The starting design is a 65-residue minibinder that lies along the edge of a strand in its target, a bacterial DUF5615 domain-containing protein. Every structure and binding effect described here is a computational prediction, and none is a measurement.

Target sequence: MFLANKNFPRPSILLLRAAGMPVKSIQEEFQGIMDEQVIQIATAEKLTILTFDKDYGELVFRYGAANPPSVIYFREKGHDPLFAGRTLVSLLLENGARFENAFTVIEQNSIRQRLYKTGDR

Starting binder sequence: QEEELELDDDTLTEEMVAQLKKKGYKLAIKNGMVWITDPDGTITMYKLTPEDLKEFARKFGLKVQ

A model of the two together, with the target as the first chain:
């Protein structure tokens, strides 16, 4: 289940929902809250954050306590407000990509994923 | 910060694949992408055309899943 941050395009939210993916929207339900609060909601409800803000890679460890929420960071907005939604739908349905317990960077032709560590070695 | 072989490039080239294999990265083709796992467990996935995937599989002996 996803949590779309305030900058995530509404057309992409609607596309994801139409493809059968539950998406909560900060803009619809929690307008005006801070990044810390976004992360706390995602942690409590086990939601994956959709964002264009790379700082979430650091912020989820700062504010997510022992259970940082997963993040999908889209490095490029694209020119089309459907770009992020189409990309994610394709990755989930056509490419079998999984996003749990990870910080994922989505680019035009590549996805880089760093899994969260369970402990220090 | 190492810059010799950065997987932050958006485009996968044949030269990158050769260097990745030499450096012990694990490569496979799965679900329309080249999956690259570094020794630390970081996963990078490149979406390529079906034609490029076929050529990379042939040239580098990558298993298709």

The binder's third strand pairs with the target through backbone hydrogen bonds, from binder Ile43, Met45 and Lys47 to target Gln113, Ile111 and Asn109 respectively. Binder Thr42 and Thr44 meet target Arg112, and binder Tyr46 rests on target Ser110. Along a neighboring target helix, binder Asn31 and Met33 touch Asn95, while Lys47 hydrogen-bonds to Ser90. Binder Asp10 reaches the target loop at Asn109 and Ser110, close to the like-charged Glu107. Throughout, residues numbered 90 and above belong to the target, and all mutations are in the binder.

## Candidate 1: M33N and Y46F

The mutations are M33N and Y46F, and the predicted effect on binding is destabilizing. In the starting design, Met33 lies against target Asn95 and Tyr46 against target Ser110. The candidate has no reliable placement on the target, so its new contacts are unknown. Asparagine is shorter and more polar than methionine, and phenylalanine lacks tyrosine's hydroxyl; either change could be responsible.

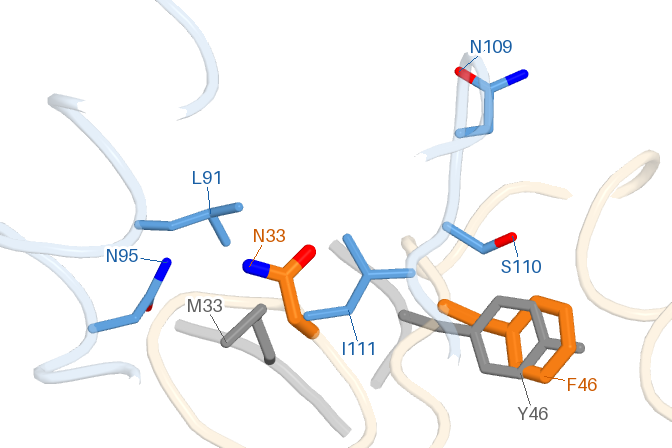
M33N and Y46F near target Leu91, Asn95 and Ser110, with old side chains in gray, new ones in orange and target residues in blue. In every panel, a dashed line is a polar contact in that particular model; the discussion ignores those that don't recur across predictions.

## Candidate 2: M45L

The M45L variant is predicted to bind worse than the starting design. Met45, in the third strand, meets target Ile111 with both backbone and side chain, whereas the leucine variant cannot be positioned with confidence. Both residues are hydrophobic, which suggests that shape matters: methionine's long, flexible chain may fit where a branched one does not.

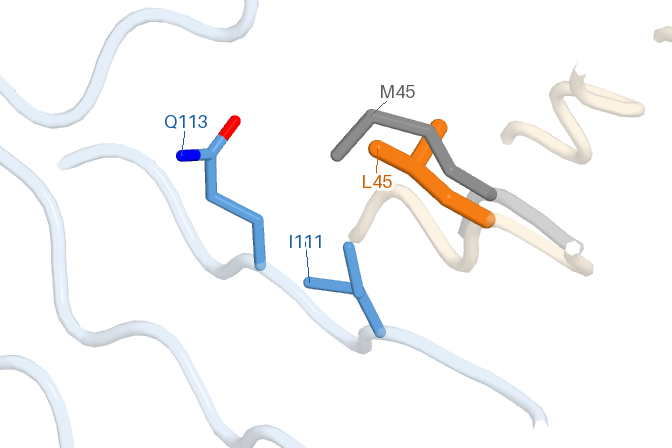
M45L beside target Ile111 and Gln113.

## Candidate 3: M45Y

With M45Y, predicted binding goes down. A rigid aromatic ring replaces the methionine lying on target Ile111, and no dependable complex emerges. Since the smaller leucine also fares poorly, bulk alone is an unlikely explanation. The ability to bend around the target surface is a more plausible one.

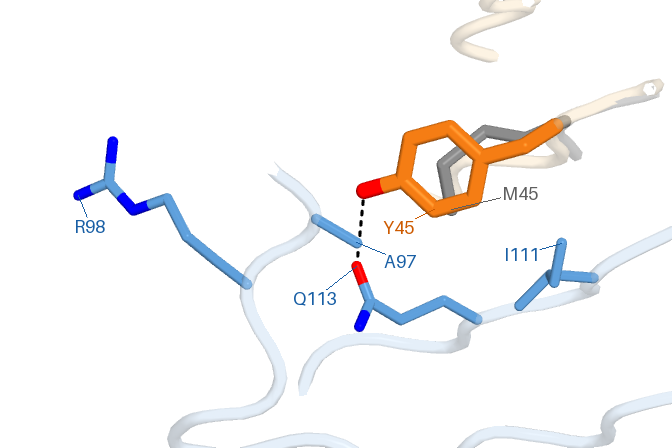
M45Y with target Ala97, Arg98, Ile111 and Gln113.

## Candidate 4: M33L

Predicted binding after M33L is about the same. Leucine takes over methionine's contact with target Asn95, so this second-strand position seems to accept either nonpolar chain. Elsewhere, binder Asp10 loses its hydrogen bonds to target Ser110 and binder Thr42 leaves target Arg112, with little net effect. The starting design remains the best so far.

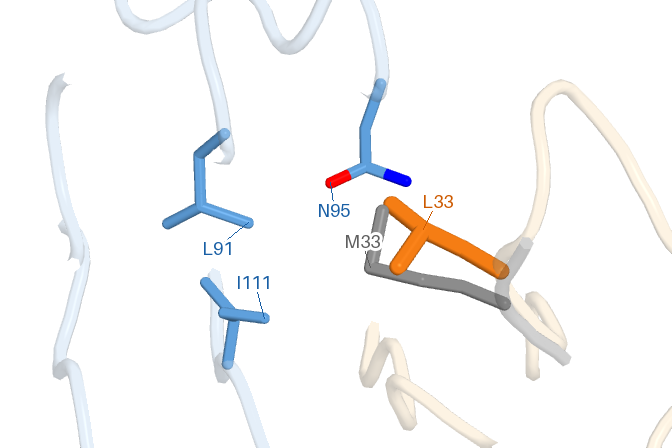
M33L near target Leu91, Asn95 and Ile111.

## Candidate 5: E55D

The binder carrying E55D roughly matches the best design so far in predicted binding. Neither glutamate nor aspartate at this position in the second helix makes a lasting contact with the target. The mutation shortens the side chain while preserving its charge, and it is not kept.

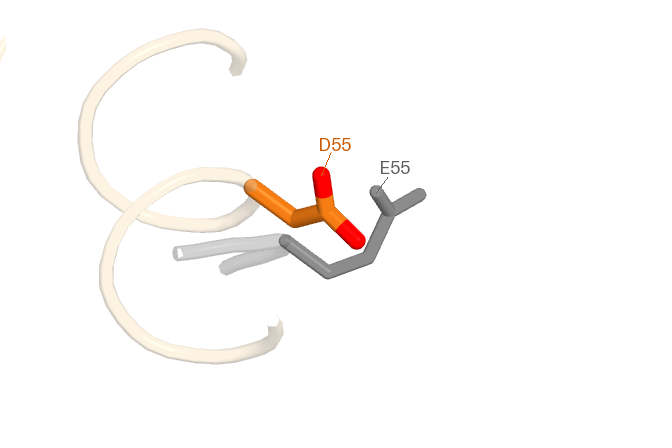
E55D, with no target residue close enough to be drawn.

## Candidate 6: F56M

Here the mutation is F56M, and the prediction is stabilizing for binding. Neither Phe56 nor Met56, in the second helix, is in steady contact with the target, but their neighbors change. Binder Asp52 now touches and hydrogen-bonds to target Asn109, and binder Glu55 settles against the same residue. Binder Asp10 gives up its hydrogen bonds to Asn109 and is no longer close to the negatively charged target Glu107.

The effect appears indirect: replacing a rigid ring with a flexible chain may let the helix sit closer to the target loop. This candidate becomes the best design so far.

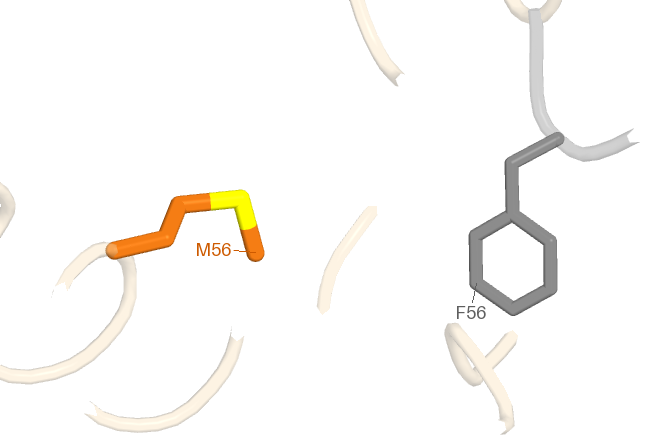
F56M, with the old binder laid onto the new pose and no target residue close enough to be drawn.

## Candidate 7: K47N and E51Q

The variant with K47N and E51Q is expected to bind far worse than the F56M design. Beforehand, Lys47 hydrogen-bonds to target Ser90, while Glu51 only grazes target Asn109. Afterward, the binder's placement is uncertain. Asparagine may be too short to reach Ser90, though the loss of charge at position 51 could also contribute.

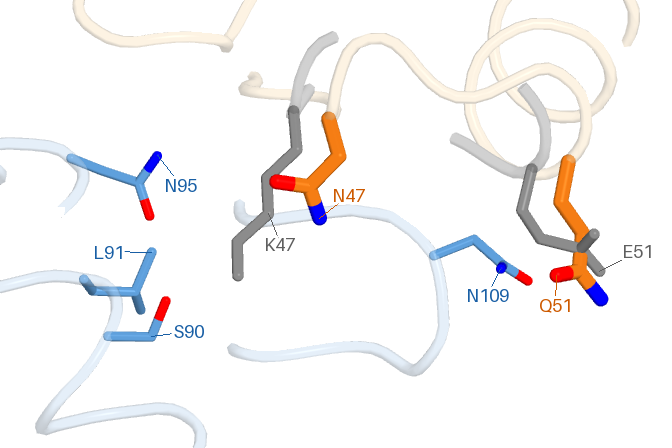
K47N and E51Q with target Ser90, Leu91, Asn95 and Asn109.

## Candidate 8: K47V and K59R

With K47V and K59R, predicted binding drops sharply, and no trustworthy arrangement is found. Valine's side chain cannot reproduce the hydrogen bond from Lys47 to target Ser90. Lys59 has no persistent target contact to lose, and arginine preserves its charge. Position 47 is therefore the likelier cause, although neither mutation is tested alone.

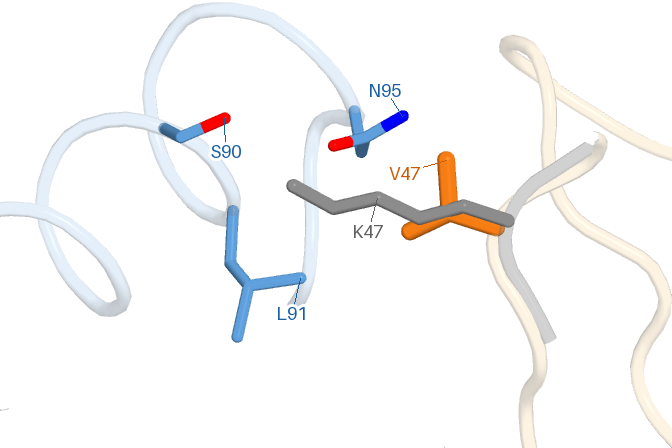
K47V near target Ser90, Leu91 and Asn95.

## Candidate 9: Y46E

Computed binding after Y46E is much weaker. Tyr46 lays a broad ring against target Ser110, while the glutamate variant finds no convincing position. This single mutation shows that residue 46 matters to the prediction. The ring may support both the interface and the binder's own fold in a way that a narrow, charged chain cannot.

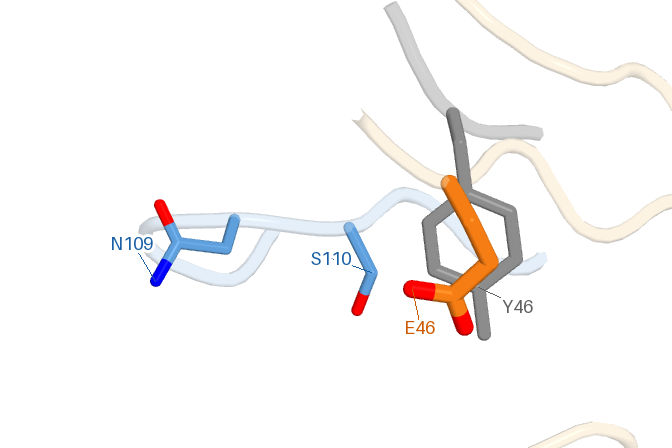
Y46E beside target Asn109 and Ser110.

## Candidate 10: M33A and Y46K

The binder carrying M33A and Y46K is predicted to fall far short of the best design so far. In that design, Met33 touches target Leu91 and Asn95, and Tyr46 covers target Ser110. Alanine removes most of one side chain, and lysine replaces the other's ring with a charged chain. Both plausibly cost packing, but the complex is too uncertain to tell which matters more.

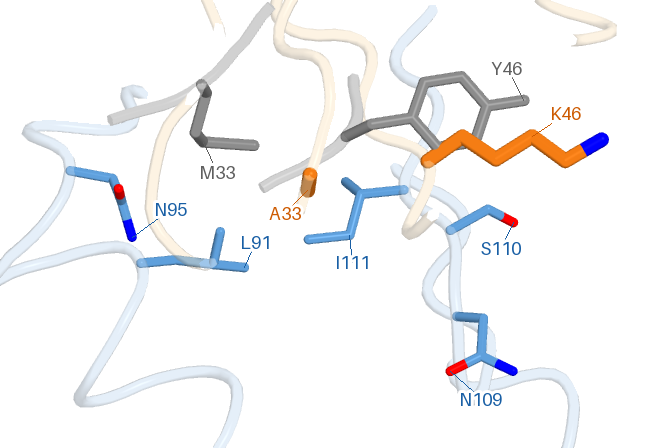
M33A and Y46K near target Leu91, Asn95 and Ser110.

## Candidate 11: D52E

The mutation is D52E, and its computed effect is destabilizing. Asp52 touches and hydrogen-bonds to target Asn109, whereas the longer glutamate keeps no regular target contact. The binder shifts: its Glu55 leaves Asn109, and its Asp10 returns to hydrogen-bond with that residue, again near the like charge of target Glu107. This largely reverses the rearrangement seen with F56M, suggesting that a compact residue at position 52 helps seat the helix.

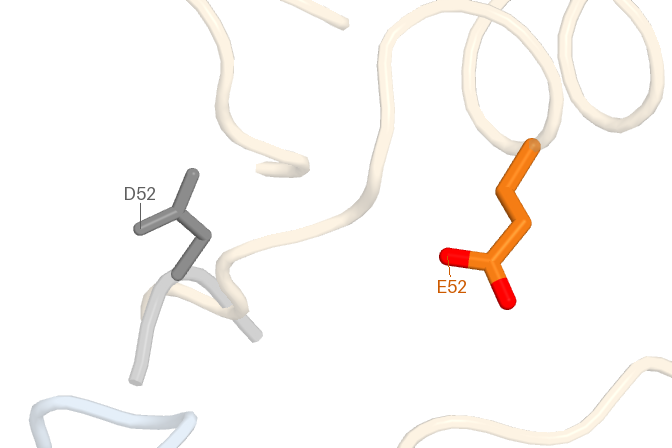
D52E, with the old binder laid onto the new pose and no target residue close enough to be drawn.

## Candidate 12: M33L and D52P

The variant with M33L and D52P is predicted to bind better. Leu33 keeps the contact with target Asn95, though not the one with target Leu91. Pro52 rests on target Asn109 without aspartate's hydrogen bond, so that bond appears dispensable. Proline is compact and restricts the backbone, which may steady this part of the helix.

The earlier neutral result for M33L hints that proline supplies the gain, but it came from a design without F56M and does not settle the matter. Both mutations join F56M in the best design so far.

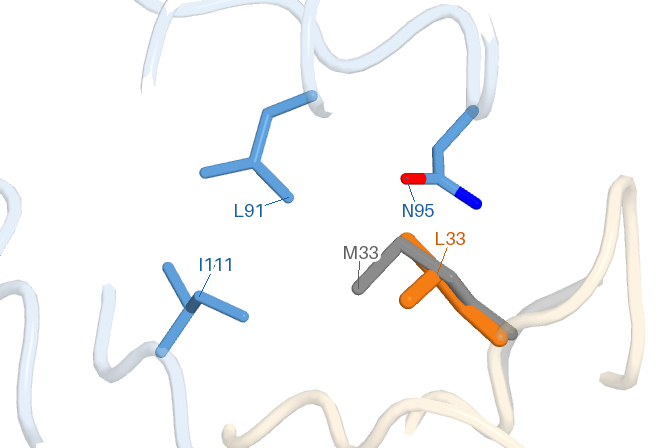
M33L near target Leu91, Asn95 and Ile111.

## Candidate 13: L33N and M45V

With L33N and M45V, expected binding falls steeply. Before the change, Leu33 lies on target Asn95, and Met45 spans target Ile111 and Gln113. The new contacts cannot be assigned reliably. Valine suits strands but lacks methionine's reach, and asparagine makes position 33 polar. Either could weaken the nonpolar packing.

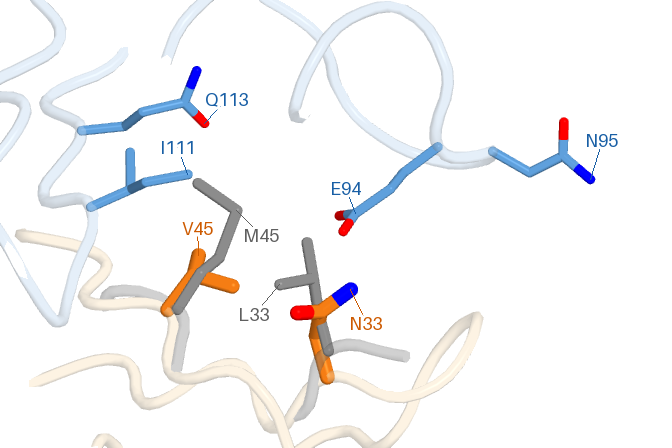
L33N and M45V with target Glu94, Asn95, Ile111 and Gln113.

## Candidate 14: I43V and Y46N

Predicted binding after I43V and Y46N is far weaker, with no well-defined complex. Ile43 pairs with the backbone of target Gln113 and leans on target Leu115, a contact that the shorter valine might reduce. Asparagine removes the ring that Tyr46 places on target Ser110. That loss would agree with the Y46E result, but the two mutations cannot be separated here.

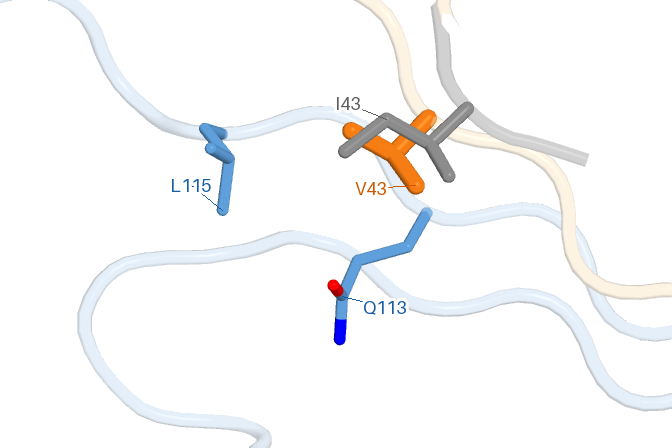
I43V beside target Gln113 and Leu115.

## Candidate 15: T44I and M45L

The binder carrying T44I and M45L underperforms the best design so far in the prediction. Thr44 only brushes target Ser110, Ile111 and Arg112, while Ile44 packs against Arg112. Leu45 retains the backbone hydrogen bond and side-chain contact with target Ile111, but loses methionine's contact with target Gln113. A salt bridge between binder Asp40 and target Arg114 also disappears.

The added packing at position 44 apparently does not offset these losses. The missing Gln113 contact offers a possible reason why M45L also fares poorly alone.

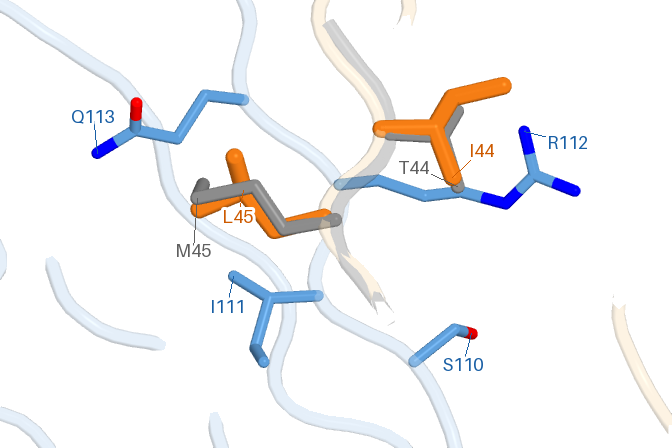
M45L and T44I along target Ser110, Ile111, Arg112 and Gln113.

## Candidate 16: I43T and M45L

The mutations are I43T and M45L, and the prediction is strongly destabilizing. Both positions keep their backbone hydrogen bonds, but the smaller, polar Thr43 loses isoleucine's contact with target Leu115. Leu45 again touches target Ile111 without reaching Gln113, and binder Asp40 again loses its salt bridge to target Arg114. Strand pairing alone seems insufficient without the side-chain packing that accompanies it.

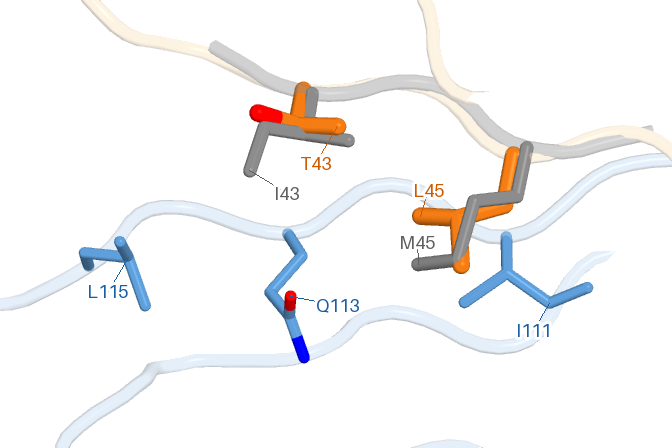
M45L and I43T with target Ile111, Gln113 and Leu115.

## Candidate 17: M45R and K59D

The variant with M45R and K59D is expected to bind much worse, and its position on the target is unresolved. Arginine is long and flexible, but brings a charge to the spot where Met45 covers the hydrophobic target Ile111. Lys59 sits near the like-charged target Arg112, so aspartate might in principle help. Any such benefit is hidden in the combined result.

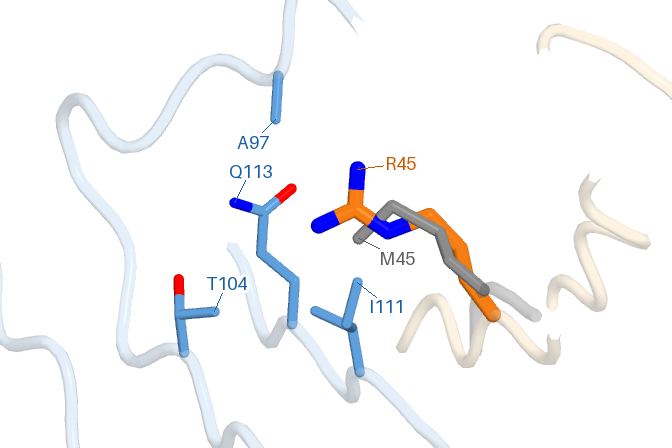
M45R with target Ala97, Thr104, Ile111 and Gln113.

## Candidate 18: M45F and K47D

With M45F and K47D, computed binding declines greatly, leaving no credible pose. Phenylalanine puts a rigid ring where Met45 fits across target Ile111 and Gln113. Aspartate shortens the side chain and reverses the charge where Lys47 reaches target Ser90. The outcome agrees with earlier results at both positions without isolating either.

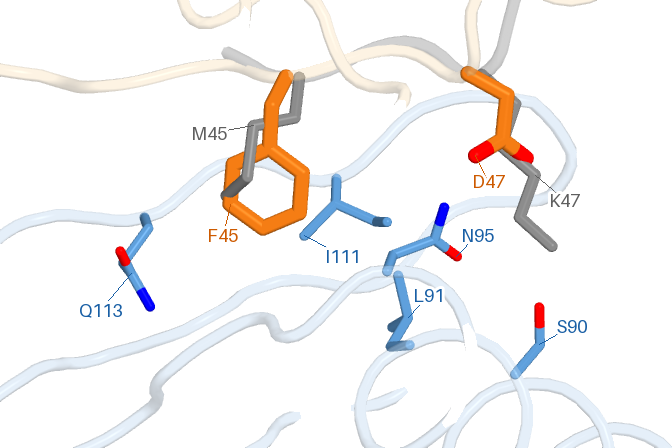
M45F and K47D near target Ser90, Ile111 and Gln113.

## Candidate 19: E6N and W35Y

Predicted binding after E6N and W35Y is stronger. Loop position 6 makes no sustained target contact as either glutamate or asparagine. In the second strand, Trp35 has none either, while the smaller Tyr35 lightly touches target Asn95 and Ala97. A better-fitting ring or one fewer negative charge might help, but these faint contacts do not explain the gain. Both mutations are kept.

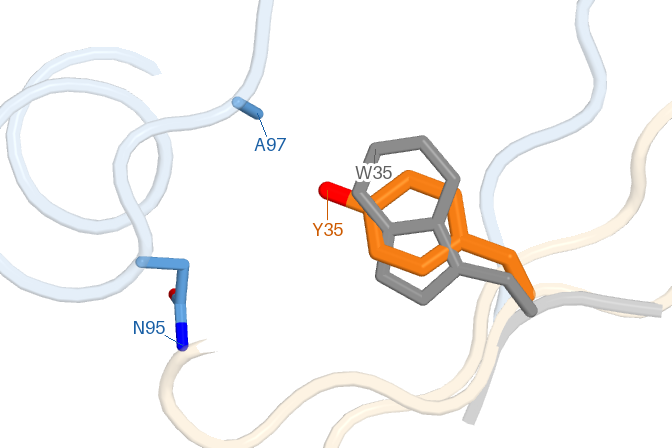
W35Y near target Asn95 and Ala97.

## The resulting design

Candidate 19 is the best design overall, carrying E6N, L33 in place of methionine (M33L), W35Y, D52P and F56M. It is predicted to bind far better than the starting design, and its interface is modelled with confidence.

Final binder sequence: QEEELNLDDDTLTEEMVAQLKKKGYKLAIKNGLVYITDPDGTITMYKLTPEPLKEMARKFGLKVQ

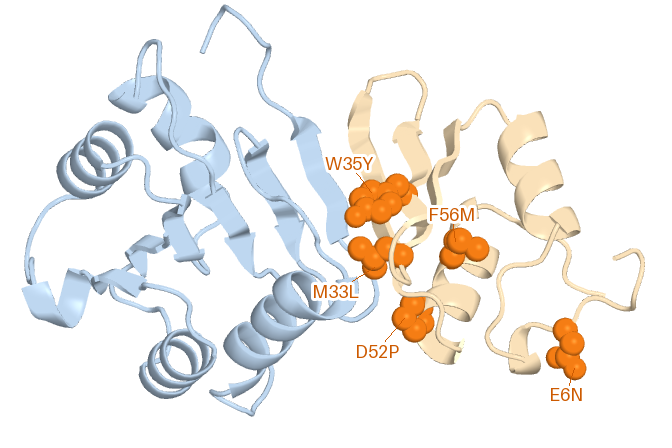
The whole final complex, with the target in pale blue, the binder in pale orange and side chains that differ from the start as orange spheres.

## What the target asks of a binder

The predictions favor a binder strand paired with the backbone of target Ile111 and Gln113 and supported by well-fitted side chains. At binder position 45 they favor methionine, whose flexible, nonpolar chain covers both residues; leucine and tyrosine each do worse alone. They also favor Tyr46 against target Ser110, Ile43 against target Leu115 and the long Lys47 reaching target Ser90, although the evidence for the last two comes only from paired mutations.

Around this strand, the preferred design places a medium-sized nonpolar residue at position 33, next to Asn31, against target Asn95. Binder Asp40 forms a salt bridge with target Arg114, and Thr42 hydrogen-bonds to it. At the other end, the second helix meets target Asn109 through a compact residue at position 52 and through Glu55, apparently helped by Met56, even though Glu55 lies near the like charge of target Glu107.

The predictions argue against branched, aromatic or charged replacements for Met45, loss of the tyrosine at 46 and the longer glutamate at 52. More tentatively, they disfavor shortening residue 43 or 47 and making residue 33 small or polar. Every gain here comes from leaving the pairing strand intact and adjusting the residues around it.